# Mutating a minibinder against a DUF2487 domain-containing protein

The target is a DUF2487 domain-containing protein: MKWQSSEMDKYLQSKEYVDTAIVPLIPISWQKEIKSTVAMGEFISIITQELERQFQGRVVLFPAFTYLETENAEERTLRLKRWSEELKLGGMEHIVYATSDGFWKTVEEELGEWLIWLPSIPLEHLSSENRREVIGGQIKQLVPIMTNKWQNR

Starting binder: MTEEEKFREFLKLYFEFTYLDLTQPRDPKAIKRRQEILDELKELFKDDPEAWRQIEEMVKLQLSR

A model of the two together, with the target as the first chain:
């Protein structure tokens, strides 16, 4: 399900089936590394949108959790843990955090939720065919990984 | 090697790296293979500064675990 009010009536009628939140984690850096930081968010946004399309009826794609690169690491981690609390209390059984930022790997165990970390591939200069191959190949890999995660709970 | 051939080899290595990282992050053989993949990527793009920066980020993230 997309983050749209028109889809929330369907969600509220189907809460026992729609049990998974996908949350993109997107950094902001406006003093340096501007283009590469924007590309990281762009890549993850496209991947998470396609994951929602593949798993319609089970997942809700949330708005991105955004943070400054210069934000204190412990504070941003605590902010994200509060999202985890809100989503779990609201009935989400599973939370998937998806990012290209390696910082989140260093706190993965503290977070306790499933982390999808994917090194960013810049899409700007790819042909339409090569872009489809990147995105399609990534989704082909992620779909069975997510299915296996659900089965092993 | 052509740019297209480099891109294809990059994608092959990228998908193997990410699969191992997502499914077997702590397995010693998978850790060793991920390091080998990073070394292969370094060699593949040693004369390409843009691709080299991307590979350096992957190396940093591997080491920051």
């Amino acid at each position: 399900m997309k983050w749209q009010s028109s889809e929330m009536d369907k969600y509220l009628q189907s809460k026992e089936y729609v049990d998974t939140a996908i949350v993109p984690l997107i950094p902001i850096s406006w003093q340096k590394e501007i283009k590469s930081t924007v590309a990281m968010g762009e890549f993850i946004s496209i991947i998470t949108q396609e994951l929602e399309r593949q798993f319609q009826g089970r997942v809700v794609l949330f708005p991105a959790f955004t943070y400054l690169e210069t934000e204190n690491a412990e504070e941003r981690t605590l902010r994200l843990k509060r999202w985890s609390e809100e989503l779990k209390l609201g009935g989400m059984e599973h939370i998937v955090y998806a990012t290209s930022d390696g910082f989140w790997k260093t706190v993965e165990e503290e977070l306790g939720e499933w982390l999808i970390w994917l090194p960013s591939i810049p899409l700007e200069h790819l042909s339409s065919e090569n872009r489809r191959e990147v995105i399609g190949g990534q989704i082909k890999q992620l779909v069975p990984i997510m299915t296996n995660k659900w089965q092993n709970r | 090697m052509t740019e297209e051939e480099k891109f294809r080899e990059f994608l092959k290595l990228y998908f193997e790296f990410t699969y191992l990282d997502l499914t077997q992050p702590r397995d010693p053989k998978a850790i060793k293979r991920r390091q080998e993949i990073l070394d292969e990527l370094k060699e593949l793009f040693k004369d390409d500064p843009e691709a080299w920066r991307q590979i350096e980020e992957m190396v940093k993230l591997q080491l920051s675990r």

All structures and binding effects described here come from computation rather than measurement.

## R34M, A51K and L63K

Binder R34, in helix 2, sits near the like-charged K105 of the target, while A51 and L63, in helix 3, make no steady contact. This variant should bind more tightly than the starting design, according to the prediction, and becomes the current lead.

None of the new side chains engages the target, but binder R53 gains a salt bridge to target E33, and binder E57 and L61 settle against target W117 and K105. Relief of charge repulsion is a plausible cause, though R34M is not tested alone.

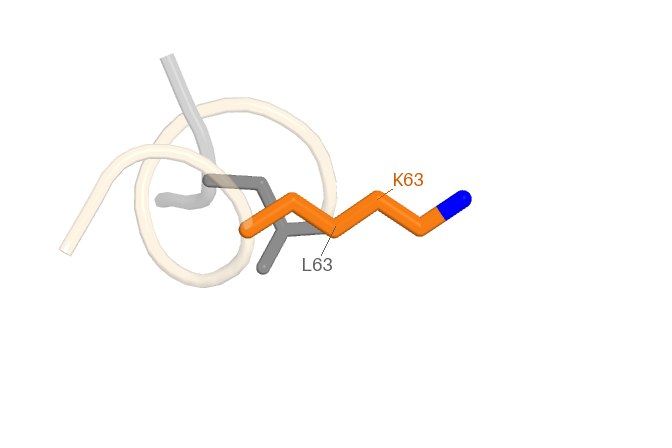
L63K, with no target residue near enough to draw; close-ups show old side chains in gray, new ones in orange and target residues in blue. These views use one predicted model apiece and draw its polar contacts as dashes; the text counts only contacts that most of the models share.

## T18S, D21E and I55Y

In helix 1, binder T18 touches target P119 and hydrogen-bonds to Q141, while binder D21 pairs with target K105. Binder I55 has no lasting contact. If these mutations are introduced, the target is predicted to find the binder an essentially unchanged partner, so they are set aside.

S18 bonds to target Q138 instead, E21 keeps the salt bridge and reaches target W117, and Y55 finds no partner. The exchanges probably balance out.

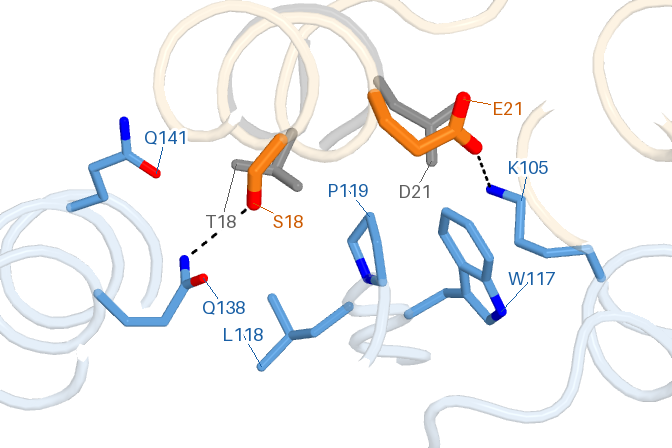
T18S and D21E with target K105, W117, P119, Q138 and Q141.

## F7A, Y14F and D21P

Along helix 1, F7 rests on target L126, N130 and V134. Binder Y14 lies against target P119 and I121, hydrogen-bonding to Q138 and the P119 backbone, and binder D21 pairs with target K105. The prediction flags a possible large affinity loss, and the current lead stays.

The candidate cannot be placed reliably on the target, so its contacts are unknown. It may suffer from losing a large hydrophobic group and a hydroxyl while taking a proline into its main binding helix.

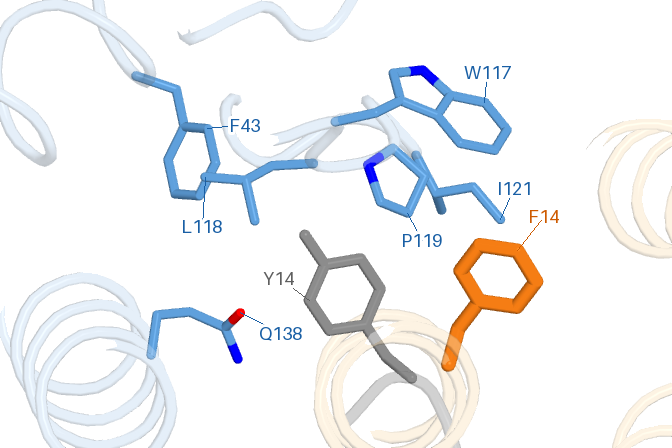
Y14F with target W117, P119, I121 and Q138.

## Y14F, D21T and R53S

Binder Y14 bonds to target Q138 and the P119 backbone, while binder D21 and R53 form salt bridges with target K105 and E33. Compared with the current lead, this candidate is predicted to reduce affinity sharply and is dropped.

F14 still touches target P119 and I121, and T21 meets target W117, but those hydrogen bonds and salt bridges vanish. The binder shifts, and its T18 loses target P119 and Q141. Together, the missing polar links probably hold the binder in register.

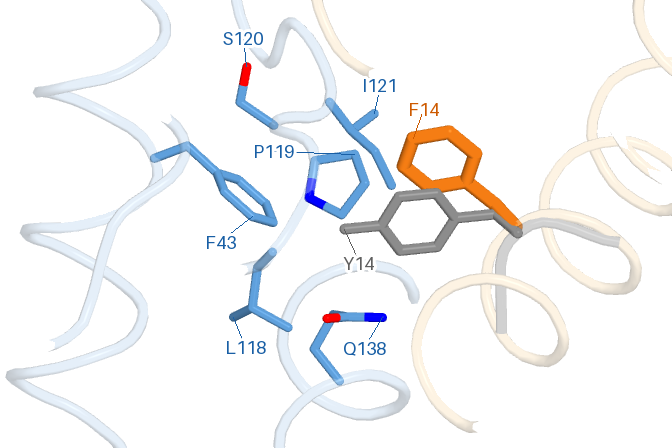
Y14F with target P119, S120, I121 and Q138.

## F7V, F17L and Y19T

These mutations replace three aromatics in helix 1: F7 covers target L126, N130 and V134, F17 grazes target W117, and Y19 leans on target Q141. When modeled, the combination appears to impair binding, so the current lead stands.

On the target, V7 reaches only L126, L17 holds nothing steadily, and T19 hydrogen-bonds to Q141. Binder L11 and T18 also lose packing, suggesting that the smaller side chains leave a looser fit.

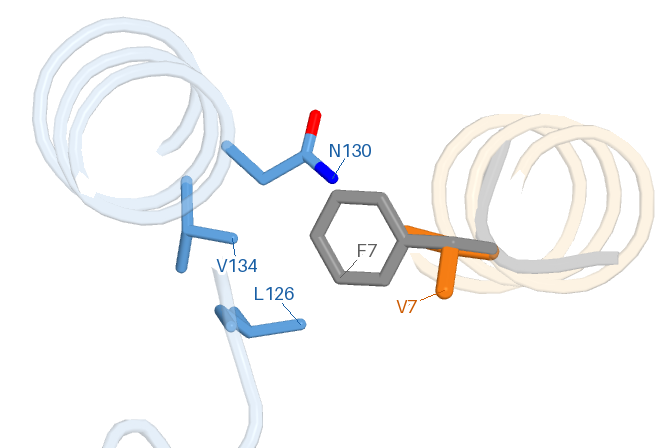
F7V with target L126, N130 and V134.

## K46P, I55Y and L61F

Binder K46, in a loop, and I55 have no stable target contact, while L61, in helix 3, touches target K105 and W117. With these mutations in place, the modeled binder appears to outbind the current lead, and replaces it.

Y55 now meets target P119, F61 lies against target K105 and T106, and P46 makes no contact. The rings may seat helix 3 better, and proline may stiffen the loop. I55Y also appeared in a neutral candidate, so any benefit from it may depend on context.

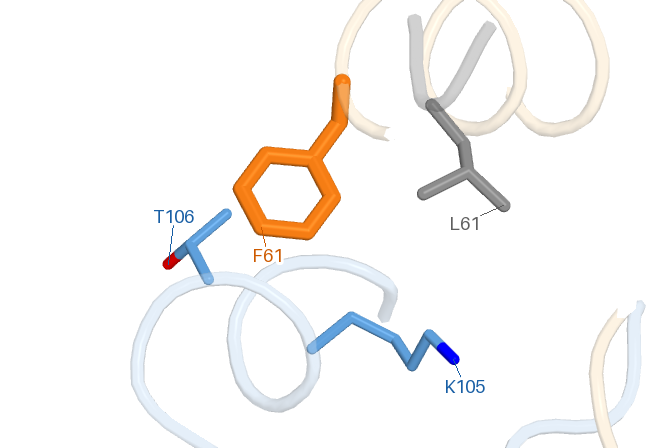
L61F with target K105 and T106, the old binder overlaid on the new pose.

## F15T, D21E and R26N

Binder F15 covers target G137 and Q138 and has a backbone hydrogen bond to Q141. Binder D21 contacts target K105 and W117, and the binder's loop residue R26 pairs with target E109. By prediction, this variant should bind about as well as the current lead, which is retained.

E21 keeps both partners, and N26 loses the salt bridge. T15 hydrogen-bonds to target Q138 just as binder Y14 stops doing so, and one bond may compensate for the other.

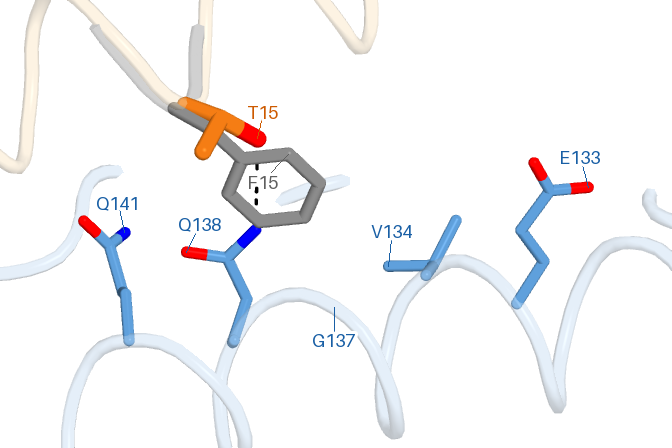
F15T with target G137, Q138 and Q141.

## E4P, F15Y and R65E

Binder E4, early in helix 1, brushes target N130, F15 covers target G137 and Q138, and the terminal R65 forms a salt bridge with target E108. If these mutations are built in, the target is expected to find a looser partner, so none is kept.

Y15 adds hydrogen bonds to the target backbone at E133, V134 and Q138. However, P4 and E65 make no steady contact, and binder R26 loses target E109. A helical proline, or an acid facing the target's glutamates, could outweigh the new bonds.

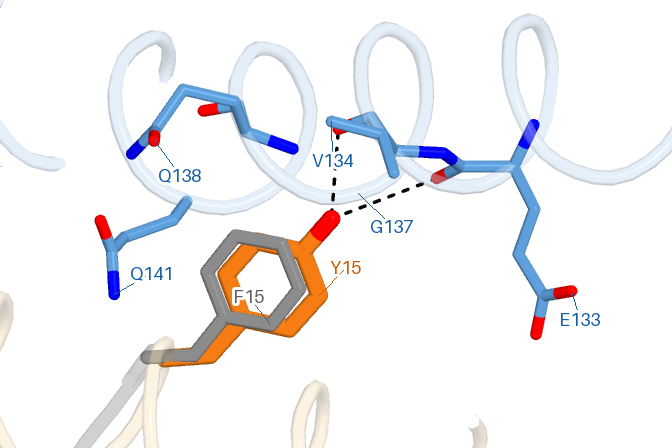
F15Y with target E133, V134, G137 and Q138.

## L11M, Y14M and F15L

In the middle of helix 1, L11 touches target E133 and V134, Y14 engages target P119, I121 and Q138, and F15 covers target G137 and Q138. The computed flag here is a possible steep loss of affinity, and the candidate is discarded.

M11 and L15 retain their predecessors' contacts, whereas M14 keeps only its packing against target P119, giving up I121 and both hydrogen bonds. Position 14 is therefore the likeliest source of the loss, although it is not isolated.

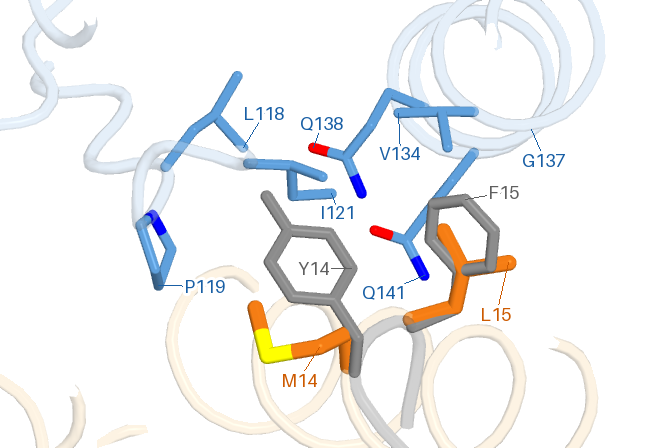
F15L and Y14M with target P119, I121, G137, Q138 and Q141.

## F7L, L22F and Q62M

Binder F7 rests on target L126, N130 and V134. Toward the other end of helix 1, L22 touches target I116 and I145, while Q62, in helix 3, skims target K105. Relative to the current lead, these mutations are predicted to preserve affinity, and they are not adopted.

F22 additionally reaches target L118, Q141 and L142, but L7 loses target V134 and M62 has no partner. Binder T18, Y19 and T23 each lose packing, so the larger ring may simply take over surface from its neighbors.

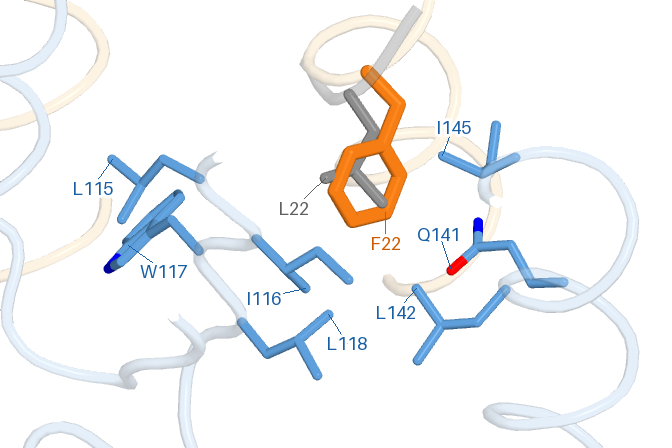
L22F with target I116, L118, Q141, L142 and I145.

## R26Y, Q54L and M58W

Binder R26 pairs with target E109. In helix 3, Q54 lightly touches target S100, W117, P119 and S120, and M58 lies on target K105 and W117. The modeled candidate appears to impair binding severely, leaving the current lead in place.

Y26 and L54 lack steady contacts. W58 keeps the same partners, but binder F17, T18 and F61 lose target W117, P119 and K105, respectively. Since losing the E109 salt bridge was tolerated earlier, crowding by tryptophan or removal of the polar Q54 seems a better explanation.

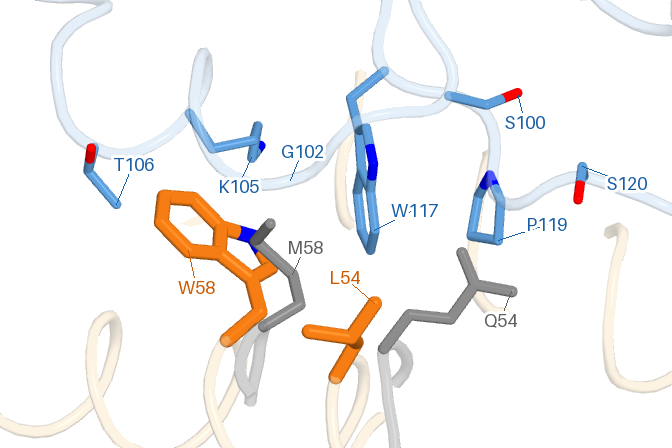
M58W and Q54L with target S100, K105, W117, P119 and S120.

## R8Y, Y14W and T18L

All three helix 1 residues make polar links: R8 to target N130 and E133, Y14 to target P119 and Q138, and T18 to target Q141. With these mutations in place, the binder is predicted to underperform the current lead by a wide margin and is rejected.

Y8 hydrogen-bonds to target E133, W14 touches target P119 and I121, and L18 touches target L118 and Q138. Positions 14 and 18 now form no hydrogen bonds to the target, and extra bulk is probably a poor substitute beside its glutamines.

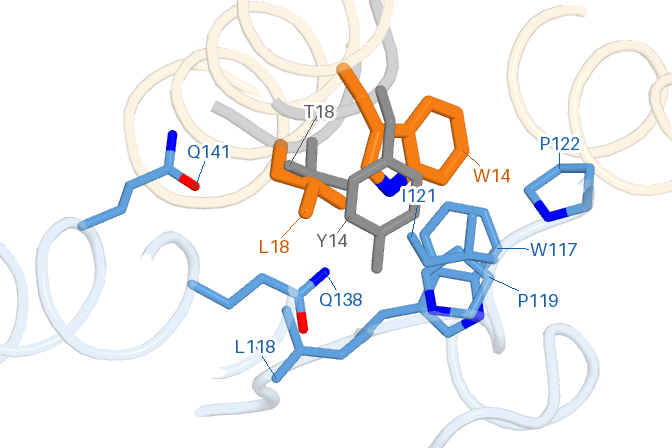
Y14W and T18L with target L118, P119, I121, Q138 and Q141.

## F7M, Q54V and Y55M

Binder F7 contacts target L126, N130 and V134, Q54 grazes the target around W117 and S120, and Y55 rests on target P119. In the model, this variant should bind less tightly than the current lead, so it goes no further.

M7 loses target V134, V54 meets target W117, and M55 keeps target P119. The contacts do not readily explain the decline, since the neutral F7L candidate also lost V134.

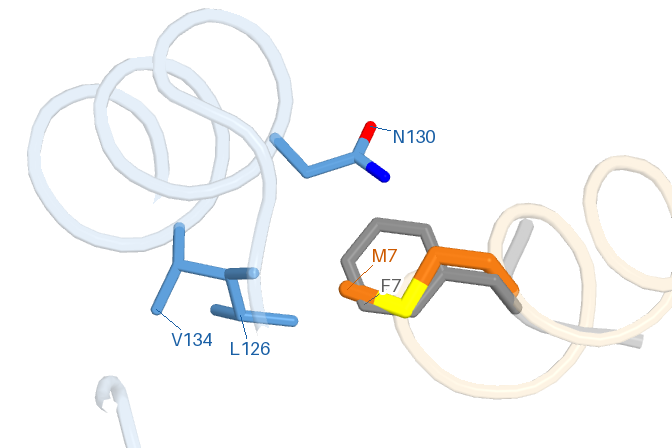
F7M with target L126, N130 and V134.

## R8N, F15Y and R26K

Binder R8 bonds to target N130 and E133, F15 covers target G137 and Q138, and R26 pairs with target E109. If these mutations are made, the target is expected to find much the same partner, and the current lead remains.

N8 only brushes target E133, Y15 bonds to the target backbone at E133 and V134, and K26 preserves the salt bridge. Gains at position 15 may offset losses at position 8.

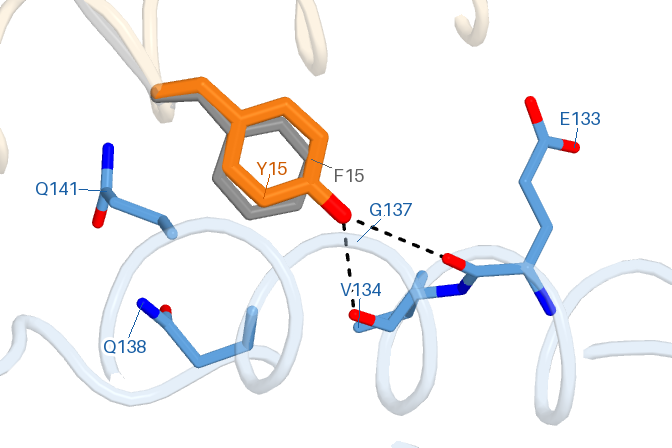
F15Y with target E133, V134, G137, Q138 and Q141.

## Y14H, T18S and D21E

Binder Y14 sits on target P119 and I121, bonding to Q138 and the P119 backbone. Binder T18 contacts target L118, P119 and Q141, and D21 contacts target K105 and W117. The prediction flags a possible affinity gain, and this candidate becomes the current lead.

H14 gives up the backbone bond but keeps the packing and the bond to target Q138. S18 bonds to both target Q138 and Q141, E21 keeps its partners, and binder Q54 gains a bond to the target's S120 backbone. T18S and D21E were part of a neutral candidate alongside Y14, so the gain may come from histidine and serine sharing a polar network.

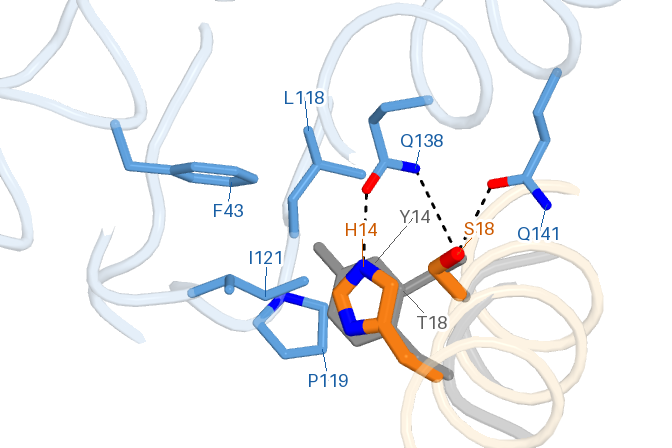
Y14H and T18S with target P119, I121, Q138 and Q141.

## R8Q, S18T and E21I

Binder R8 links to target N130 and E133, S18 to target Q138 and Q141, and E21 to target K105 and W117. Compared with the current lead, this candidate is predicted to preserve affinity and is not carried forward.

Q8 hydrogen-bonds to target E133, T18 keeps both bonds and adds target L118 and P119, and I21 lies against target K105 and W117. This packing, with a salt bridge from binder R53 to target E33, may compensate for the salt bridges lost.

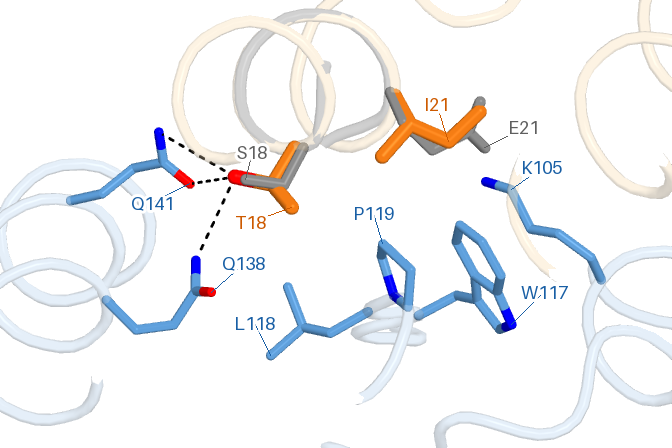
S18T and E21I with target K105, W117, L118, P119, Q138 and Q141.

## What this target wants from a binder

The best design carries Y14H, T18S, D21E, R34M, K46P, A51K, I55Y, L61F and L63K. It is predicted to bind far better than the start, with a confidently modeled interface.

Final binder: MTEEEKFREFLKLHFEFSYLELTQPRDPKAIKRMQEILDELKELFPDDPEKWRQYEEMVKFQKSR

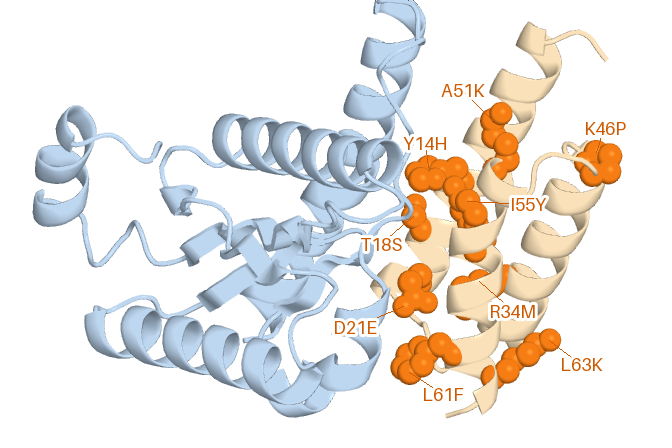
The final complex, with the target in pale blue, the binder in pale orange and mutated side chains as orange spheres.

The predictions favor an interface carried by binder helix 1. Position 14 does best with a ring that lies on target P119 and I121 while hydrogen-bonding to Q138, as histidine and tyrosine can. A small hydroxyl residue at 18 suits target Q138 and Q141.

Around this center, they favor hydrophobic side chains at binder positions 7, 11 and 22, facing target L126, V134 and I145, with support from Y55, M58 and F61 in helix 3. Position 21 accepts an acid or isoleucine beside target K105 and W117, and positions 8, 15 and 26 tolerate some variety.

Because mutations come in groups, the warnings are tentative. The predictions disfavor phenylalanine, methionine or tryptophan at 14, proline in helix 1, shrinking several aromatics together, extra bulk at 18 or 58, and like charges facing each other across the interface.